The target is the sterol-binding-like protein from Conidiobolus coronatus.

Target sequence: MTKSAQVFKQIDAAFKSFDAKEAEKLAKQAKAVFLFEIKDGSNVQHFTVDLKSGSPQVKEGKPAKADVTITTDDALFVQLFEGKANAQKAFMQGKIKVKGQMMLATKLDNLFKGVRAKANL

Starting minibinder: SRRERLKRILRGLARYLRRIRRRGRGFPDPDDLDNILNLAESFLRRIDTDESVEDMVEDLLKELQDNYPELKRLIDRLEN

Modelled complex:
């Protein structure tokens, strides 16, 4: 199990603790389906974060359709979620790759900040 | 070539957005303006040395054409 898989479990737990007002506030920030492709050596894990349909959800695997796909390695993803690295800067430096709606990638740092606040991280 | 076309469009986009930012109006969301400008400038710096940049620029241009009518008109003109 990658460190990112553990982070996605934390994100899912945070989502499940949101009340309706908190869930609506988060969904308004992005209203999108994110596919995260996490590289671990030669293997790639896929995680879906759905902020578009109903309550925020995390699922392992690919969605039917992603609005944006974010590709990064395992260690960098953990640093981005923890706020130890900046997603916009990492994207501008070519350390993460983005397919689809590029403008959504510029909002990742704020999204992670909101999730961390709920998860008390 | 595809790369030279994309570079021409990115340069024109950056010039336009810098002008609008200087004037302080004419764009719906100033955060979007800054983000698009930063993306365009970053892509221009990288497009000759990072082979993945061309596909990302195509994605960005499609998103801009779909969501910002004024940028669609500009991008259409820059296509020749």
């Amino acid at each position: 199990m990658t460190k990112s898989a553990q982070v996605f479990k934390q994100i899912d737990a945070a989502f499940k603790s949101f009340d309706a007002k908190e869930a609506e506030k988060l969904a308004k920030q992005a209203k999108a389906v994110f596919l995260f492709e996490i590289k671990d050596g030669s293997n790639v894990q896929h995680f879906t974060v759905d902020l578009k349909s109903g309550s925020p959800q995390v699922k392992e695997g690919k969605p039917a359709k992603a609005d944006v796909t974010i590709t990064t390695d395992d260690a960098l993803f953990v640093q981005l979620f923890e706020g130890k690295a900046n997603a916009q800067k990492a994207f501008m430096q070519g350390k993460i790759k983005v397919k689809g709606q590029m403008m959504l990638a510029t909002k990742l740092d704020n999204l992670f900040k909101g999730v961390r606040a709920k998860a008390n991280l | 070539s595809r790369r030279e076309r994309l570079k021409r469009i990115l340069r024109g986009l950056a010039r336009y957005l810098r002008r609008i930012r200087r004037r302080g109006r004419g764009f719906p969301d100033p955060d979007d303006l800054d983000n698009i400008l930063n993306l365009a400038e970053s892509f221009l710096r990288r497009i000759d040395t990072d082979e993945s940049v061309e596909d990302m620029v195509e994605d960005l241009l499609k998103e801009l054409q779909d969501n910002y009518p004024e940028l669609k008109r500009l991008i259409d003109r820059l296509e020749n």

All structures and effects on binding here are computed rather than measured, and reflect how a structure prediction model judges each interface.

## Round 1: positions 56 and 68

What follows from changing the binder's M to K at position 56 and Y to W at position 68? M56, in helix 3, rests on target M102, while Y68, in a loop, grazes target M103.

The modelled interaction gets stronger, and this variant becomes the incumbent, the design that further mutations build on. K56 lies against target F91 and W68 against target M103, while several helix 2 contacts rearrange. The larger ring may cover the methionine better, but neither mutation can be credited alone.

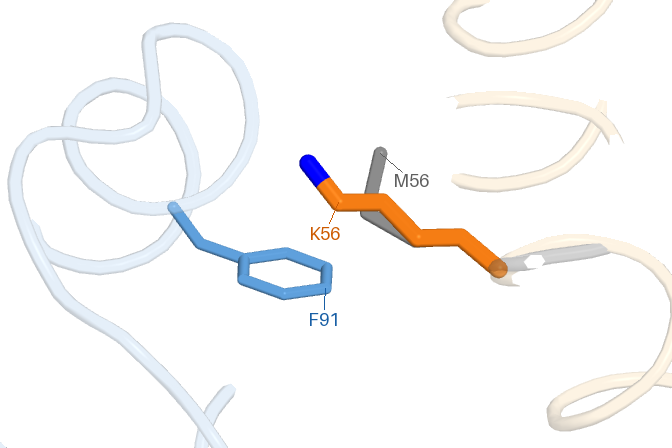
M56K beside target F91, with the old binder laid onto the new pose, the old side chain gray, the new one orange and the target blue. In every panel, a dashed line is a polar contact in that particular model; the text follows the consensus of the predictions, so the two can differ.

## Round 2: position 60

The binder's L60, in helix 3, touches target M102. How does L to F at position 60 fare?

It scores below the incumbent and is dropped. F60 reaches both M102 and M103 on the target, but binder F43 loses its contact with M102. The rigid ring may crowd the neighboring side chains.

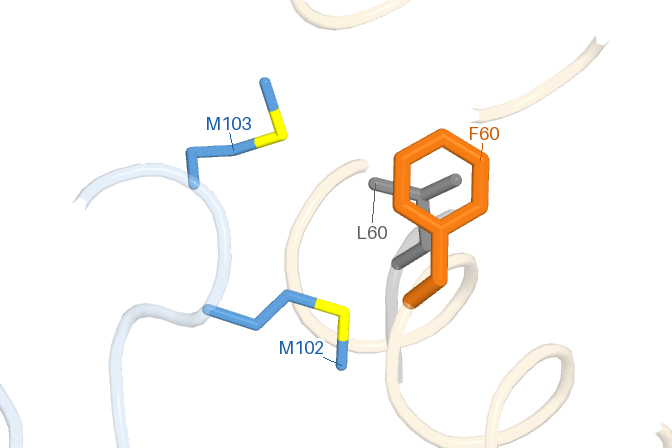
L60F with target M102 and M103.

## Round 3: position 59

Binder D59, in helix 3, only brushes target M102. What does D to W at position 59 do?

Predicted binding is greatly reduced, so D59 stays. The variant cannot be placed reliably on the target, leaving no contacts to explain the result. Added bulk or the lost negative charge could be responsible.

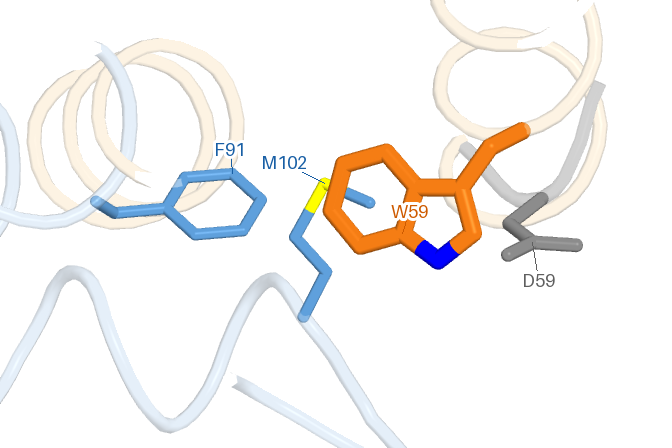
D59W laid onto the incumbent's pose, with target F91 and M102.

## Round 4: positions 35 and 63

Binder N35, in helix 2, hydrogen-bonds to target T106. Binder E63, in helix 3, lies along target Q101 to M103 and hydrogen-bonds to the backbone of M102 and M103. What happens with N to Q at position 35 plus E to F at position 63?

The modelled interface deteriorates sharply, with no dependable binding arrangement, and neither mutation is kept. Phenylalanine cannot make glutamate's side-chain hydrogen bonds, a plausible cause, though the two effects cannot be separated.

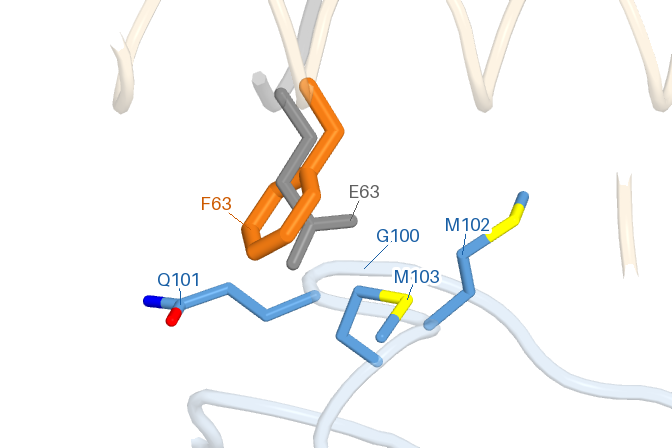
E63F with target G100, Q101, M102 and M103.

## Round 5: position 60

What is the effect of L to K at position 60, where the binder's leucine meets target M102?

The variant scores far below the incumbent, and its placement is uncertain. Burying a charge against methionine is probably costly. Together with the phenylalanine result, this suggests a preference for a moderately sized hydrophobic residue, and L60 remains.

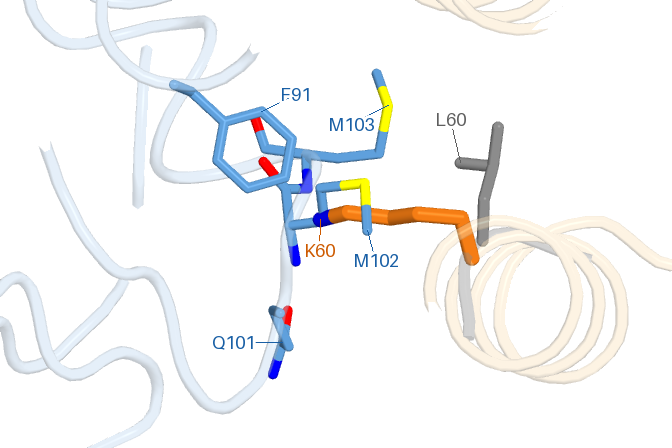
L60K laid onto the incumbent's pose, with target F91, Q101, M102 and M103.

## Round 6: position 56

Binder K56 leans on target F91. Does K to R at position 56, which preserves the charge, matter?

The modelled interaction gets much weaker, so lysine stays. R56 still touches target F91 and adds hydrogen bonds to the backbone of F91 and M92, but binder F43 loses target M102. Fitting the broad guanidinium group may disturb nearby packing, though the contacts hardly explain so large a drop.

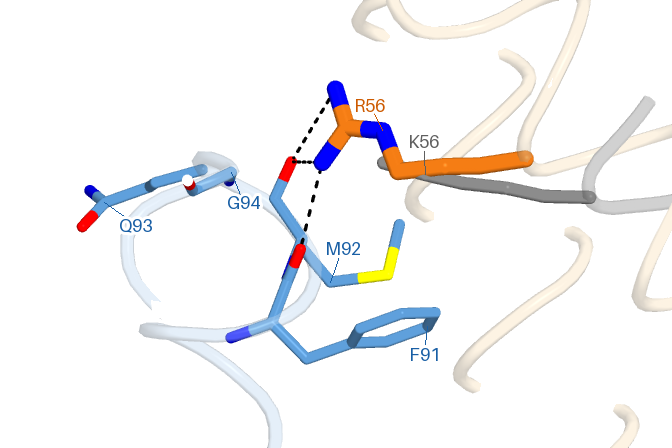
K56R with target F91, M92, Q93 and G94.

## Round 7: positions 56 and 59

On the binder, K56 contacts target F91 and D59 skims target M102. How does the design respond to K to N at position 56 with D to K at position 59?

Predicted binding is reduced, and the pair is discarded. N56 and K59 touch the same residues as their predecessors, so the contacts offer no explanation. Either the shorter side chain at 56 or the reversed charge at 59 might contribute.

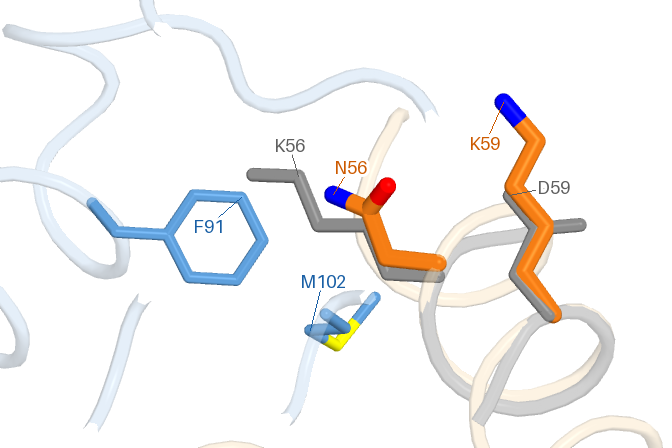
K56N and D59K with target F91 and M102.

## Round 8: position 32

Binder D32, in helix 2, forms a salt bridge with target K107. What comes of D to M at position 32?

The modelled interface deteriorates severely, and no trustworthy pose emerges. Uncharged methionine cannot replace the salt bridge, which suggests that this charge pair helps position the binder. D32 is retained.

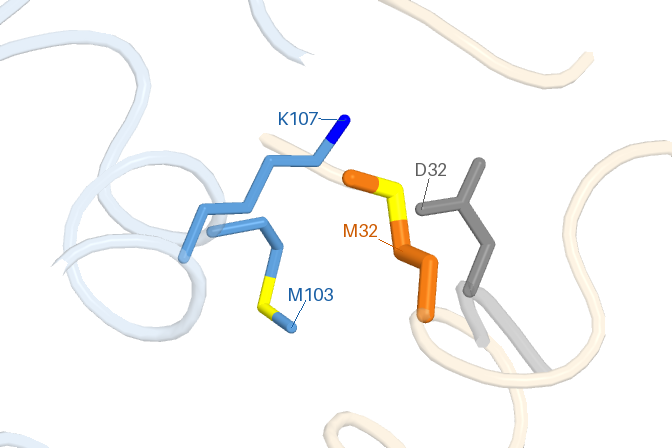
D32M with target M103 and K107.

## Round 9: position 39

Binder L39, in helix 2, sits among target Q88, M92, M102 and T106. How does L to M at position 39 compare?

It scores below the incumbent and is set aside. M39 keeps target M92 and M102 and gains F91, but gives up Q88 and T106. Binder R46, K56 and W68 also lose contacts, hinting that the flexible side chain seats the binder differently.

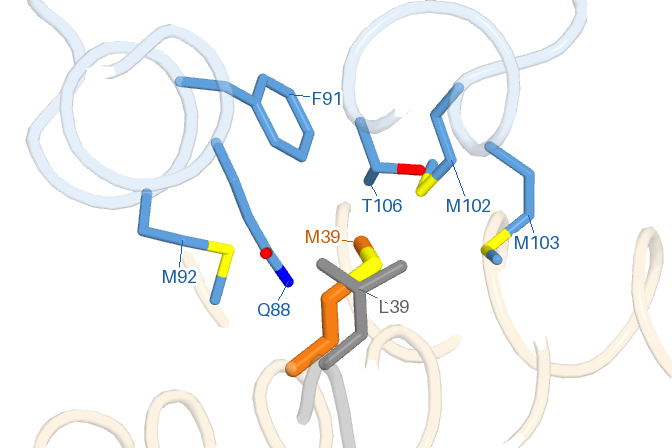
L39M with target Q88, F91, M92, M102, M103 and T106.

## Round 10: position 46

What does R to P at position 46 do in binder helix 2, where the arginine rests against target M92?

Predicted binding falls steeply, and R46 stays. The variant has no reliable docking position. Proline lacks the backbone NH that helical hydrogen bonding uses, so it may distort the helix as well as remove arginine's reach.

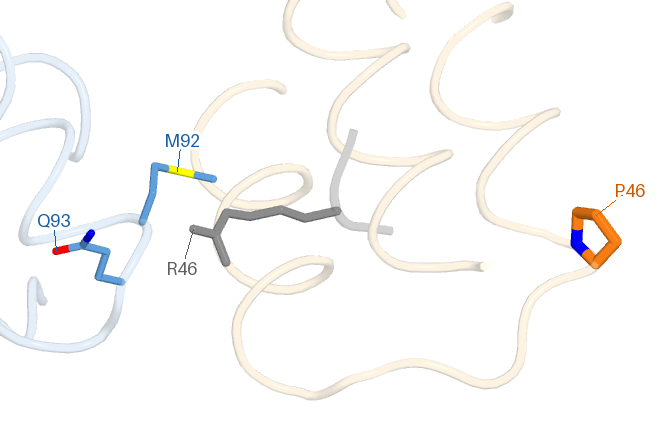
R46P laid onto the incumbent's pose, with target M92 and Q93.

## Round 11: position 39

With binder L39 still touching target Q88, M92, M102 and T106, what follows from L to H at position 39?

The modelled interaction gets far weaker, and the mutation is rejected. No pose is certain enough to inspect, but histidine's small, polar ring is probably a poor match for this methionine-rich patch.

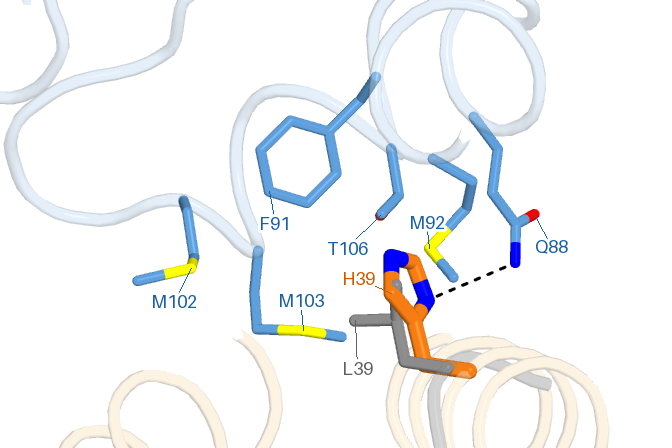
L39H with target Q88, F91, M92, M102, M103 and T106.

## Round 12: position 57

Binder V57, in helix 3, has no consistent contact with the target. What is the result of V to A at position 57?

The variant scores above the incumbent and replaces it. A57 makes no lasting contact either, but binder F43 now meets target F91, and binder K56 hydrogen-bonds to that residue's backbone. The effect is presumably indirect: alanine is smaller than valine and favors helices more, which may help its neighbors settle.

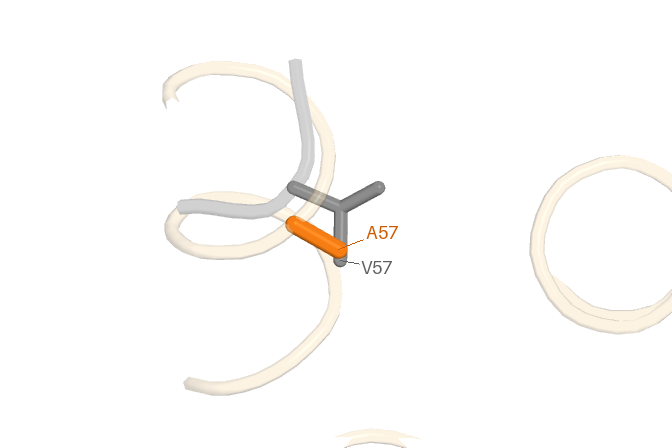
V57A, with no target residue near enough to be drawn.

## Round 13: position 39

In the new incumbent, L39 touches only target M102. How does L to Y at position 39 fare?

The modelled interface improves greatly, and Y39 is carried forward. It spans target Q88, F91, M92, M102, M103 and T106 and hydrogen-bonds to the M102 backbone. Binder N35 and R46 gain hydrogen bonds to target Q88 and M92, respectively, although binder F43 loses target F91.

Tyrosine probably suits this site because its ring fills the hydrophobic patch while its hydroxyl reaches the backbone. Leucine, methionine and histidine all lack that combination of surface and reach.

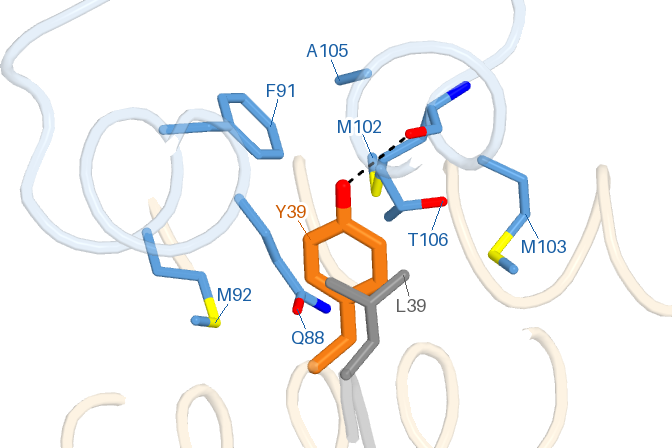
L39Y with target Q88, F91, M92, M102, M103, A105 and T106.

## Round 14: position 63

Binder E63 still lines target Q101 to M103 and bonds to the backbone of M102 and M103. What does E to Q at position 63 change?

Predicted binding is reduced, so glutamate stays. Q63 keeps the backbone bonds but no longer packs against target M102, and binder K56 loses its hydrogen bond to target F91. A neutral amide may be a weaker partner for backbone NH groups than a carboxylate.

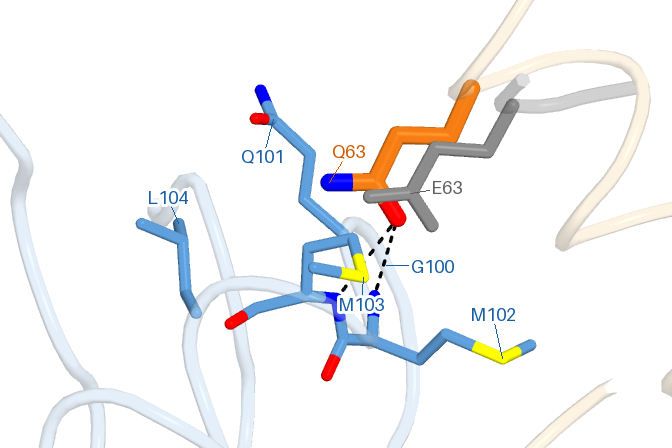
E63Q with target G100, Q101, M102, M103 and L104.

## Round 15: position 35

Binder N35 touches and hydrogen-bonds to target T106, and its backbone bonds to target Q88. What happens with N to S at position 35?

Predicted binding is essentially unchanged, and the incumbent stands. S35 retains the backbone bond and still touches target T106, but without hydrogen-bonding to it. That bond therefore seems to contribute little.

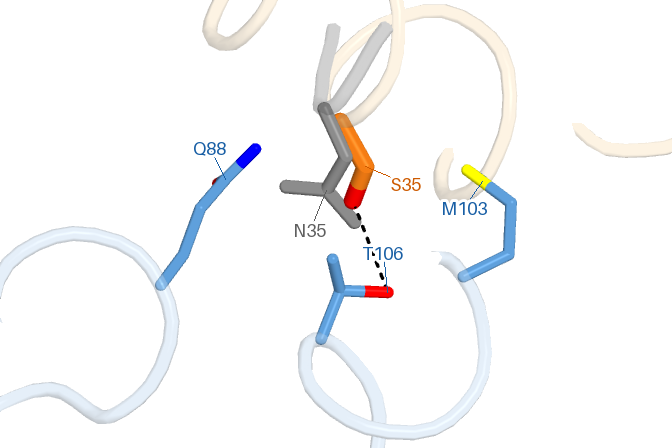
N35S with target Q88, M103 and T106.

## Round 16: position 63

How does E to N at position 63 turn out, given the binder glutamate's hydrogen bonds to the backbone of target M102 and M103?

The variant scores far below the incumbent, lacks a credible pose and is dropped. Asparagine is neutral like glutamine but shorter, so its larger penalty suggests that length matters here as well as charge.

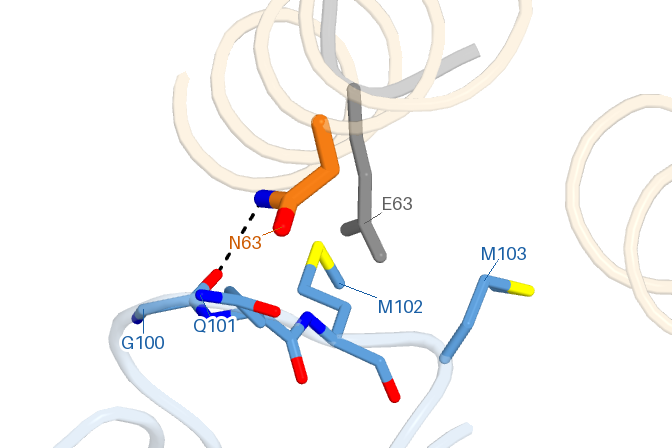
E63N with target G100, Q101, M102 and M103.

## Round 17: position 38

Binder N38, in helix 2, hydrogen-bonds to target Q88. What is the effect of N to F at position 38?

The variant scores about level with the incumbent, and N38 remains. F38 trades the hydrogen bond for packing against target Q88 and K89, and the two kinds of contact may roughly balance.

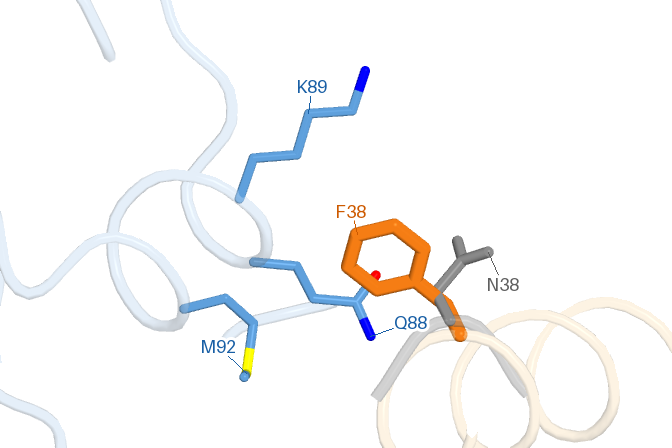
N38F with target Q88, K89 and M92.

## The final design and what this target favors

The best design comes from round 13 and scores far above the start, with a confidently predicted interface. It carries L to Y at position 39, M to K at position 56, V to A at position 57 and Y to W at position 68.

Final sequence: SRRERLKRILRGLARYLRRIRRRGRGFPDPDDLDNILNYAESFLRRIDTDESVEDKAEDLLKELQDNWPELKRLIDRLEN

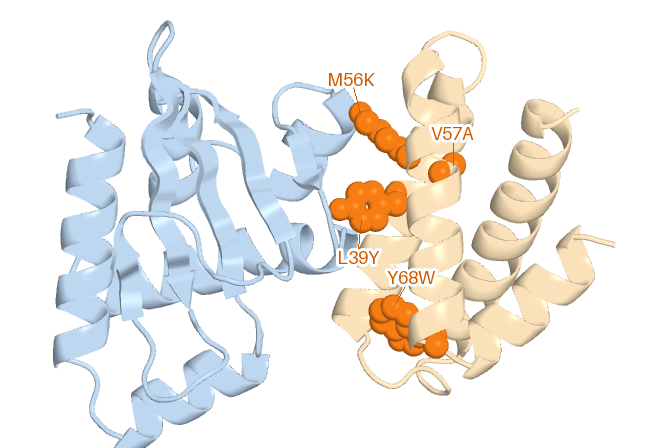
The final complex, with the target pale blue, the binder pale orange and the side chains that differ from the start as orange spheres.

The predictions favor a binder that covers the target's hydrophobic F91, M92, M102 and M103 while hydrogen-bonding to the backbone around them. Tyrosine at binder position 39 does both. Position 63 does best with glutamate's length and charge, and position 60 with a medium-sized hydrophobic residue such as leucine.

Around these, the favored binder pairs D32 with target K107, R46 with target M92, K56 with target F91 and W68 with target M103, though the gain from K56 and W68 is known only jointly. Alanine at 57 appears to help indirectly, while positions 35 and 38 tolerate serine and phenylalanine, respectively.

The predictions disfavor methionine or histidine at binder position 39, phenylalanine or lysine at 60, and neutral replacements for the acids at 32 and 63. They also argue against proline at 46, tryptophan at 59 and, despite its extra hydrogen bonds, arginine at 56.